# Editing a minibinder against a cupin domain

A single tryptophan stands out among the glutamates, histidines and small hydrophobic residues at this site on the target, a cupin type-2 domain-containing protein from Alphaproteobacteria. The binder is a helical protein of 89 residues.

Target sequence: MIEAIRIDEQVAKLVPIKGRGPQTTETEVSKAFSELGVGDFLDCAVYLGSFDGEAGWERHMKGDELVQVLSGSTAFDIIEGEGLQTLELEPGMLVVVPRTCWHRFRSAGGVTLLTATPRNDEEHIHVDDPRELA

Starting binder: QSLSDLLKILKKAQKKVAKSGGNPKLERKAELLERLFEYIEQLNREIDALIRKMAKNGNATKEDIKLLERMVTAYEKAQKLFAEMAAKV

A model of the two together, with the target as the first chain:
């Protein structure tokens, strides 16, 4: 039996991160990004998440990620090969994050996201430029 | 690898940079290695704290188990990246 959820009710349960940075703990992230109980989409869990500040770099090695901005705004950085691209995302915009690509979100005023994120497939690093890891 | 082993590797990399006369490329890689170490150290503290919480309560919540799995995975991947970067210093 499938069930629908109300996104606004679920967003209200989040404990958003304020001033996200290298000091932000995974415990804090787990309170700011909540898995929805709507089941998986393929290999992805569906999350709602909310924060301001700067996330660290992430990449998924086996699956792509879908990210939609529900409210607020964020810069989105992605590295493909040697190139860095930055997009400014606002409500109604959506991106597909290709697997293997380092990416991050940076939000001065705060952002609330809906994502479909591959389970157990994330690498994280808190550095200025992950291309220097090569 | 233990945190003690990683710290020894980091210290060795920092000494190599010092002997290089301030090679900017090596200096930047050593800085990245230090940030990786700090992240691994933070994860280790969080994993220990969560395990103690779960043992104290006697009943691990579904949320605690998912967070632990996520943190252990992150810890393992960070150690792999540390080893890869250390080899390039």
């Amino acid at each position: 039996m499938i069930e629908a959820i109300r996104i606004d009710e679920q967003v209200a349960k989040l404990v958003p991160i304020k001033g996200r940075g290298p000091q932000t703990t995974e415990t804090e992230v787990s309170k700011a990004f909540s898995e929805l109980g709507v089941g998986d989409f393929l290999d992805c869990a569906v999350y709602l998440g909310s924060f301001d500040g700067e996330a660290g770099w992430e990449r998924h090695m086996k699956g792509d990620e879908l990210v939609q901005v529900l409210s607020g705004s964020t810069a989105f950085d992605i590295i493909e090969g040697e190139g860095l691209q930055t997009l400014e995302l606002e409500p109604g915009m959506l991106v597909v994050v290709p697997r293997t690509c380092w990416h991050r979100f940076r939000s001065a005023g705060g952002v609330t996201l809906l994502t479909a994120t591959p389970r157990n497939d994330e690498e994280h690093i808190h550095v200025d430029d992950p291309r220097e890891l090569a | 690898q233990s945190l003690s082993d990683l710290l020894k590797i980091l210290k060795k990399a920092q000494k190599k940079v010092a002997k290089s006369g301030g090679n900017p490329k090596l200096e930047r890689k050593a800085e990245l290695l230090e940030r990786l170490f700090e992240y691994i150290e933070q994860l280790n503290r969080e994993i220990d704290a969560l395990i103690r919480k779960m043992a104290k309560n006697g009943n691990a919540t579904k949320e605690d188990i998912k967070l632990l799995e996520r943190m252990v995975t992150a810890y393992e991947k960070a150690q792999k990246l540390f080893a890869e970067m250390a080899a390039k210093v």

All structures and binding outcomes here are computer predictions, not measurements. Each mutant is made from, and compared with, the best design so far, called the parent. Every edited position is on the binder's second helix (positions 28 to 46) or third (67 to 88).

## L32R, L43I and A74G

Problem: Binder Leu32 rests against target Val127, Glu132 and Leu133, while Leu43 grazes target Glu26 and Ala74 grazes target His124. What do L32R, L43I and A74G do together?

Solution: They are predicted to diminish binding greatly. Arg32 adds a salt bridge to Glu132 and Ile43 leans on Glu26, but Gly74 has no steady partner and binder Leu36 leaves target Ile125. Glycine may weaken the helix, though no edit can be singled out.

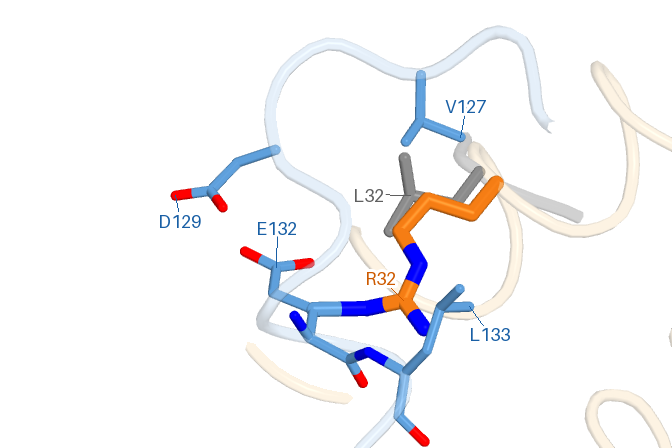
L32R beside target Val127, Glu132 and Leu133, with the old side chain gray, the new one orange and target residues blue. In every panel, a dashed line is a polar contact in that particular model; only those that persist from model to model count as bonds in the text.

## Q42W

Problem: Binder Gln42 hydrogen-bonds to the backbone of target Thr24. How does Q42W fare?

Solution: This mutant is far less likely to bind, by the model, which cannot place it reliably. Tryptophan may be too bulky to take over a slender amide's bond to this loop.

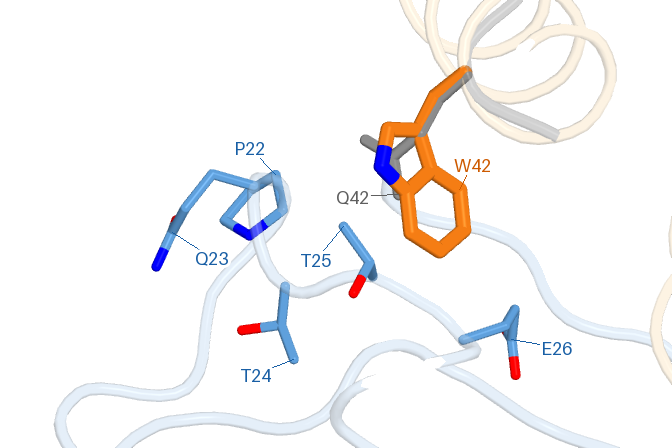
Q42W, laid onto the parent's pose, near target Gln23, Thr24 and Thr25.

## L81V

Problem: Binder Leu81 lies against target Trp102. What follows from L81V?

Solution: The edit is computed to be strongly unfavorable. Val81 has no lasting target contact, and binder Tyr39 lets go of target Glu26 and His124, although binder Lys77 gains a bond to the backbone of target Glu122. Valine is probably too short to reach the tryptophan.

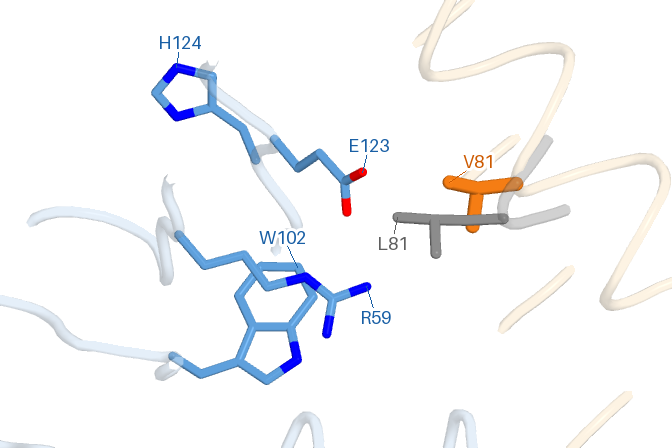
L81V with target Arg59, Trp102 and His124.

## E46H

Problem: Binder Glu46 sits against target Thr25 and Glu26, hydrogen-bonding to the backbones of Glu26 and Thr27 and to the Thr27 side chain. What is the effect of E46H?

Solution: It is predicted to be very harmful, leaving no dependable binding pose. A carboxylate suits the exposed backbone NH groups at the start of a helix, and histidine probably cannot cap them in the same way.

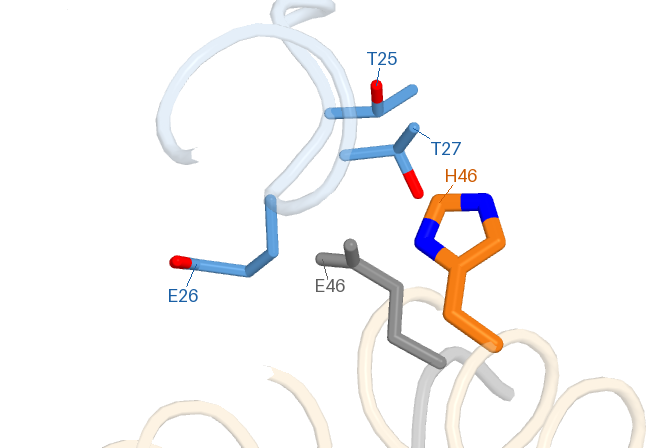
E46H next to target Thr25, Glu26 and Thr27.

## L36V

Problem: Binder Leu36 touches target Ile125. Does L36V change anything?

Solution: The edit is predicted to be harmless but no help, so the parent stays. Val36 still meets Ile125, suggesting that either hydrophobic side chain serves.

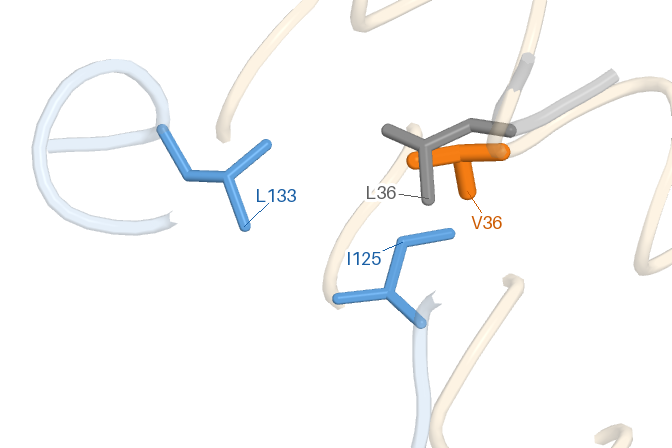
L36V with target Ile125 and Leu133.

## L32A, E46D and R70I

Problem: Binder Leu32 covers target Val127, Glu132 and Leu133, Glu46 bonds to target Glu26 and Thr27, and Arg70 forms a salt bridge with Glu26. What comes of L32A, E46D and R70I?

Solution: Predicted binding falls sharply, and the complex becomes uncertain. Alanine offers less surface, aspartate has less reach and isoleucine cannot form a salt bridge. Any of these could be responsible.

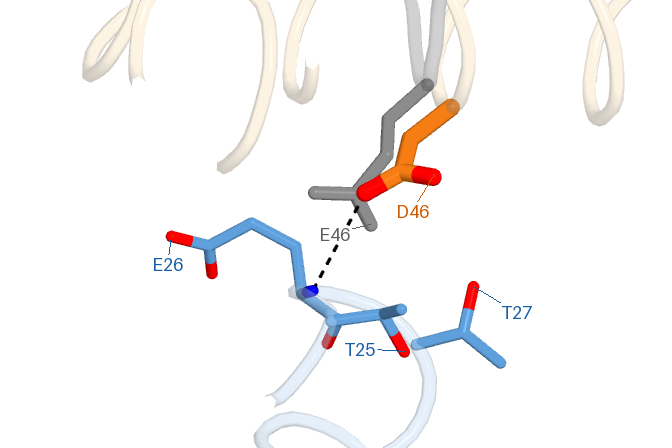
E46D beside target Thr25, Glu26 and Thr27.

## L67A

Problem: Binder Leu67 leans on target Ser30. How does L67A compare?

Solution: It is computed to be unfavorable. Ala67 only brushes Ser30, and a new hydrogen bond from binder Arg70 to that serine does not compensate. Leucine's bulk probably helps cover this short target helix.

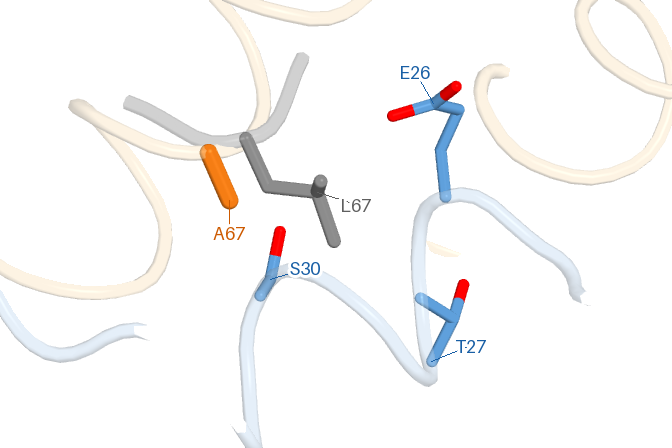
L67A near target Glu26, Thr27 and Ser30.

## K29W, E46L and K88I

Problem: Binder Lys29 and Lys88 bond to the backbones of target Ala134 and Leu133, respectively, and Glu46 bonds to target Glu26 and Thr27. What happens with K29W, E46L and K88I?

Solution: The mutant is much less likely to bind, by the model, and has no trustworthy pose. Hydrophobic side chains replace charged ones at both ends of the interface. Losing Glu46 might be enough, given E46H, but the effects are not separated.

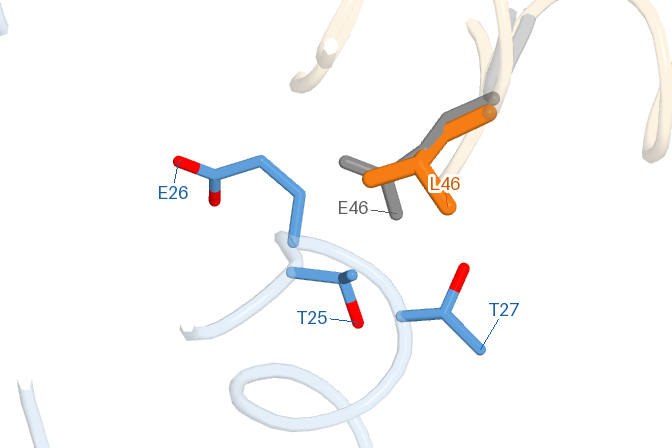
E46L, laid onto the parent's pose, with target Thr25, Glu26 and Thr27.

## L81A

Problem: Binder Leu81 contacts target Trp102. What does L81A do?

Solution: It is predicted to diminish binding. Ala81 falls short of the tryptophan, and binder Tyr39 again slips from target His124, so leucine's reach seems to matter. The drop is milder than with valine, perhaps because alanine suits a helix better.

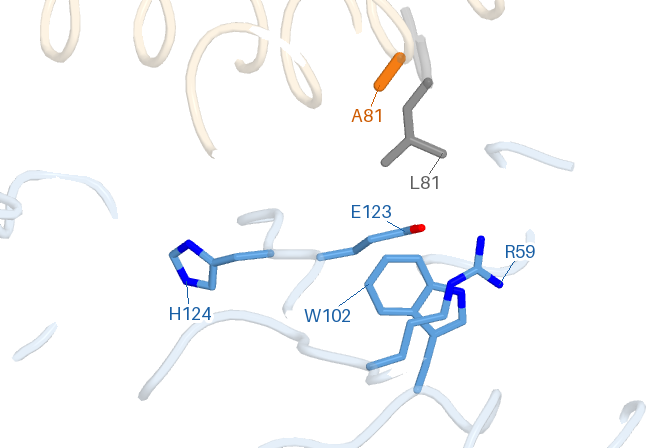
L81A with target Arg59, Trp102 and His124.

## K77V

Problem: Binder Lys77 lies along target Glu123. What is the result of K77V?

Solution: Predicted binding is essentially unchanged, and the parent is kept. Val77 still touches Glu123. The lysine has no salt bridge there, which may be why its charge is dispensable.

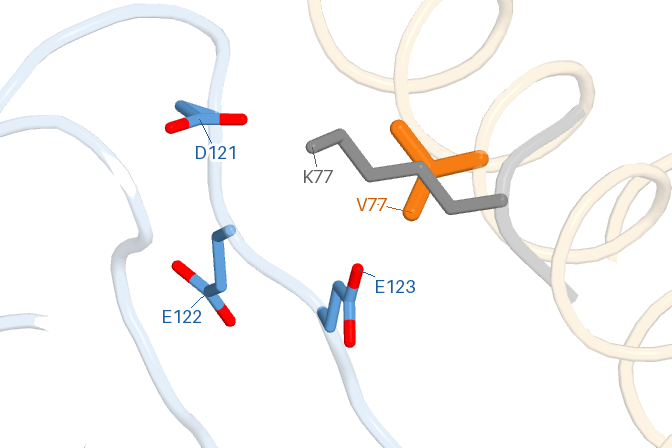
K77V near target Asp121, Glu122 and Glu123.

## K29R

Problem: Binder Lys29 hydrogen-bonds to the backbone of target Ala134. How does K29R perform?

Solution: The edit is computed to be neutral and is not adopted. Arg29 makes the same bond, as might be expected of another long, positively charged donor.

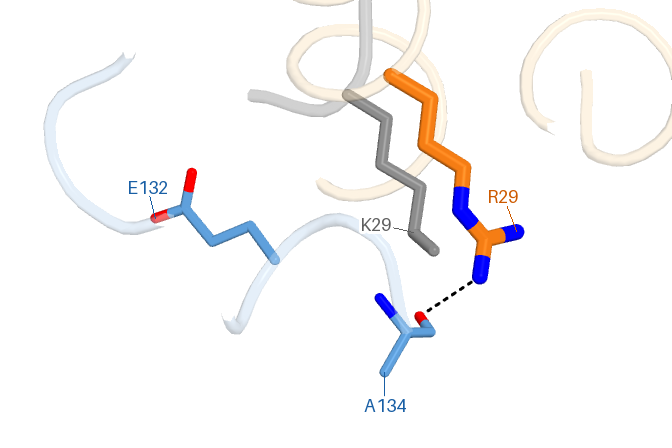
K29R with target Glu132 and Ala134.

## R28E

Problem: Binder Arg28 touches target Glu132 and forms a salt bridge with it. Where does R28E leave the design?

Solution: It is about as likely to bind as the parent, by the model, so the parent stays. Glu28 remains against Glu132 despite their like charges. Water may screen this pair, leaving the salt bridge worth little.

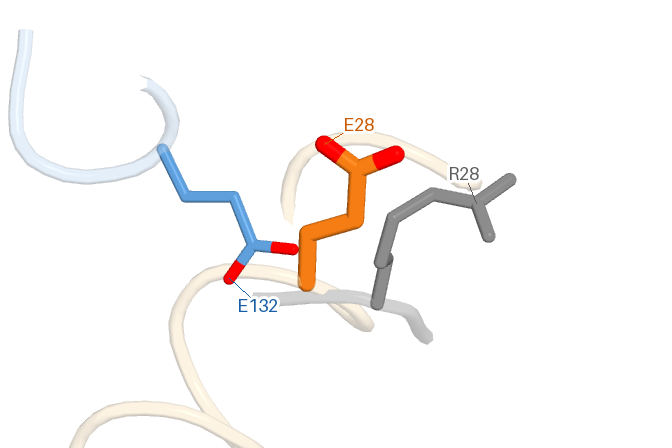
R28E beside target Glu132.

## A78N

Problem: Binder Ala78 has no regular partner on the target. What does A78N do?

Solution: The edit is predicted to boost binding, and this mutant becomes the parent. Asn78 hydrogen-bonds to the backbone of target His124, plausibly satisfying an exposed strand edge. Binder Leu36 gains contact with target Val127, and Tyr39 with target Ile125, while the Arg28 salt bridge and Lys29 backbone bond lapse.

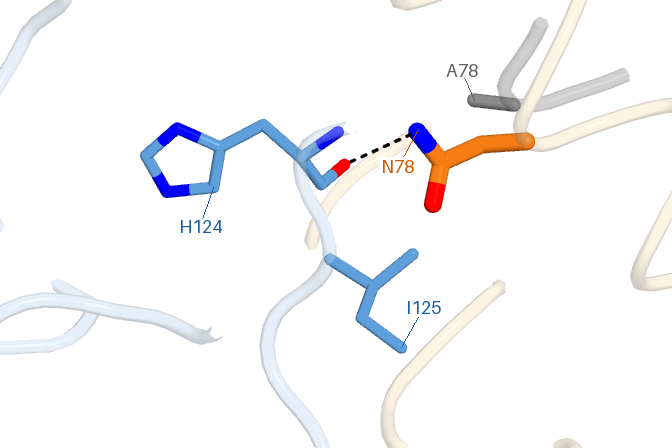
A78N with target His124 and Ile125.

## R28D, L32E and L67Y

Problem: Binder Arg28 now skims target Glu132, Leu32 meets target Val127, Glu132 and Leu133, and Leu67 rests on target Glu26, Thr27 and Ser30. How do R28D, L32E and L67Y fare?

Solution: Together they are computed to be highly unfavorable, with no clear docking arrangement. Since R28E is tolerated, the likelier culprits are Glu32, a charge facing a hydrophobic and acidic patch, or the bulky Tyr67. Neither is tested alone.

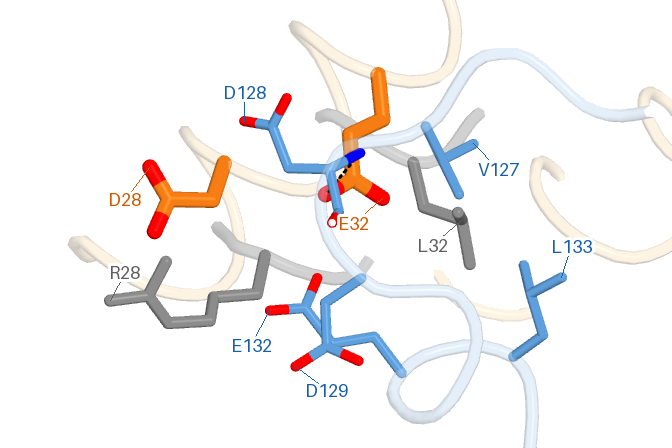
L32E and R28D near target Val127, Asp128, Glu132 and Leu133.

## Y39L

Problem: Binder Tyr39 hydrogen-bonds to target Glu26 and spans target His124, Ile125 and His126. What follows from Y39L?

Solution: A large loss of binding is predicted. Leu39 only grazes His124 and Ile125, and binder Arg35 and Leu36 come away from target Val127. Tyrosine's ring and hydroxyl appear to link two stretches of the target in a way leucine cannot.

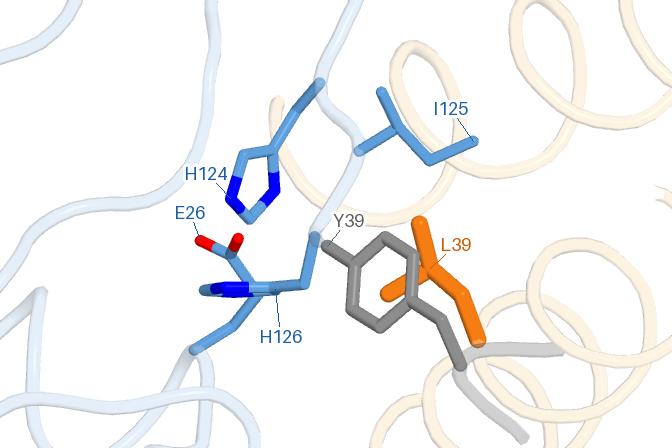
Y39L among target Glu26, His124, Ile125 and His126.

## L43R, E46L and R70H

Problem: Target Glu26 has a glancing contact with binder Leu43, a backbone hydrogen bond with Glu46 and a salt bridge with Arg70. What do L43R, E46L and R70H do?

Solution: The combination is predicted to be very harmful, and its position on the target is unresolved. Leu46 cannot make the backbone bond and His70 is shorter and mostly uncharged, but each edit's share is unknown.

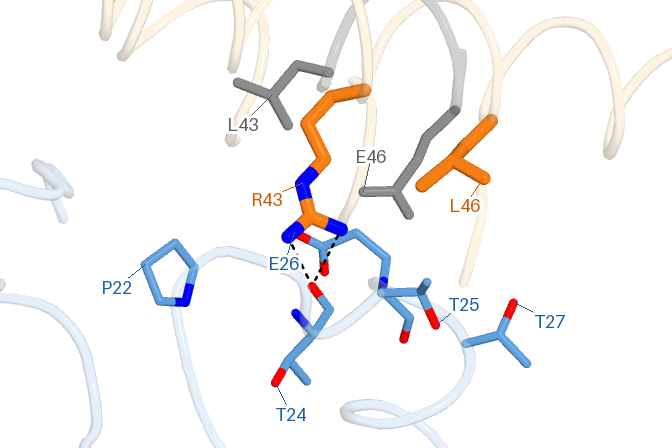
E46L and L43R near target Thr24, Thr25, Glu26 and Thr27.

## E46I

Problem: Binder Glu46 nestles against target Thr25 and Glu26 and bonds to the latter's backbone. What is the effect of E46I alone?

Solution: By the model, binding becomes far less likely, and no convincing complex forms. Isoleucine has no side-chain hydrogen-bond acceptor, which fits the idea that this spot needs a well-placed carboxylate.

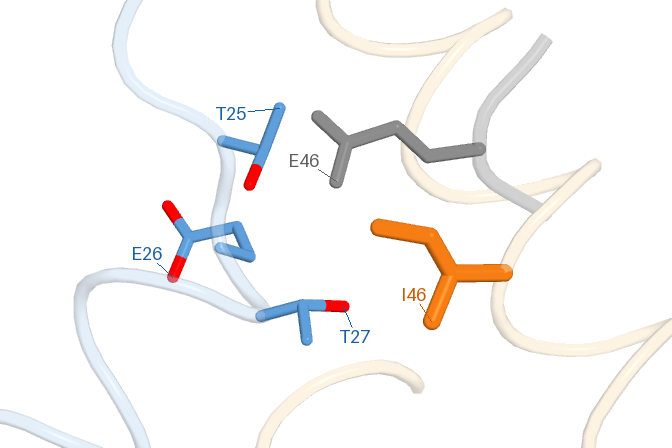
E46I beside target Thr25, Glu26 and Thr27.

## L32V

Problem: Binder Leu32 presses on target Val127, Glu132 and Leu133. How does L32V compare?

Solution: It is predicted to be helpful, giving a new parent that carries A78N and L32V. Val32 keeps only the Glu132 contact, but binder Arg28 regains its salt bridge to Glu132 and Lys29 its bond to target Ala134. A smaller side chain may let the target's tail settle closer, though the contacts do not fully explain the gain.

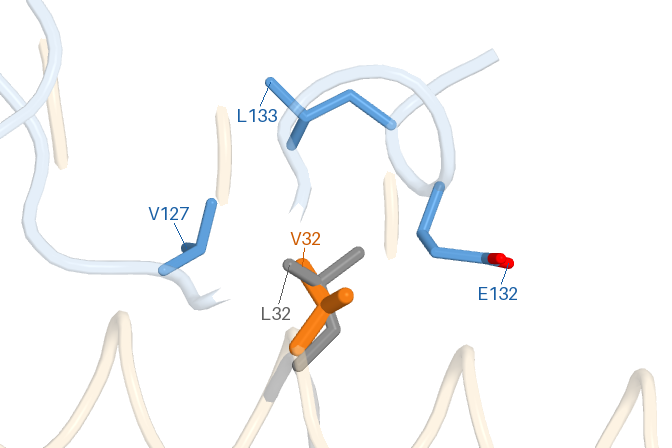
L32V with target Val127, Glu132 and Leu133.

## R35Q, A74L and K77S

Problem: Binder Arg35 touches target Val127 and forms a salt bridge with target Asp128, Ala74 has no steady contact, and Lys77 lies along target Glu123. What comes of R35Q, A74L and K77S?

Solution: The set is computed to be favorable, and all three edits are kept. Gln35 stays on Val127 and hydrogen-bonds to both the backbone and side chain of Asp128. Leu74 reaches target Glu26 and His124, while Ser77 hardly meets Glu123. Binder Arg70 adds a salt bridge to target Glu122, and Leu81 settles against target Trp102. Filling space at 74 and bonding at 35 are plausible causes, but neither is isolated.

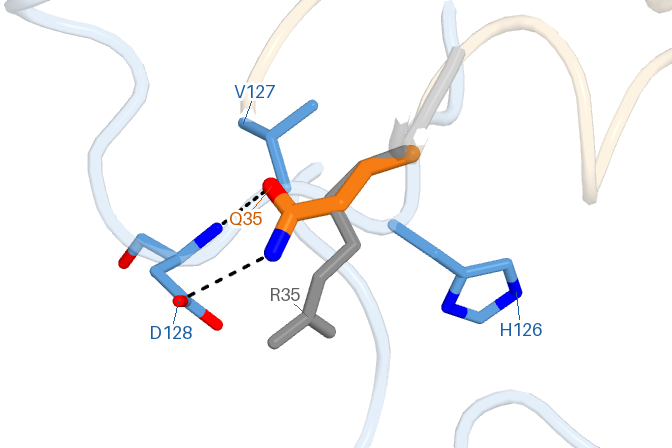
R35Q with target His126, Val127 and Asp128.

## The final design

The best design carries L32V, R35Q, A74L, K77S and A78N. It is far more likely to bind than the starting design, by the model, and its predicted interface is confident.

Final binder: QSLSDLLKILKKAQKKVAKSGGNPKLERKAEVLEQLFEYIEQLNREIDALIRKMAKNGNATKEDIKLLERMVTLYESNQKLFAEMAAKV

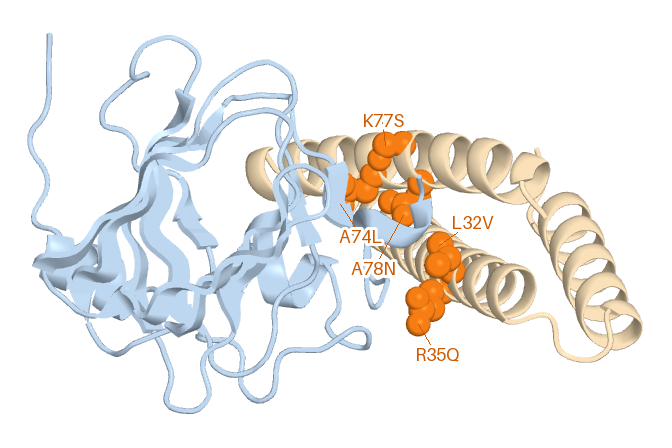
The final complex, with the target pale blue, the binder pale orange and side chains that differ from the start as orange spheres.

## What this target wants

Around target Thr24 to Ser30, the predictions favor binder Glu46 capping the helix, Gln42 bonding to the loop backbone and Leu67 supplying hydrophobic cover. Arg70 pairs with target Glu26, though it is never edited alone.

Along target His124 to Asp128, they favor Tyr39 for its ring and hydroxyl, Asn78 for its backbone bond, and leucine or valine at 36. Gln35 and Leu74 are supported only as part of a group. Binder position 81 does best with a leucine long enough to reach target Trp102, and position 32 does better with valine than leucine beside the target's tail.

Binder positions 28, 29 and 77 look more forgiving, and the charges at 28 and 77 seem to add little. The predictions argue against replacing Glu46 or Tyr39, putting tryptophan at 42 or shortening the leucines at 67 and 81. More tentatively, they disfavor a charge at 32.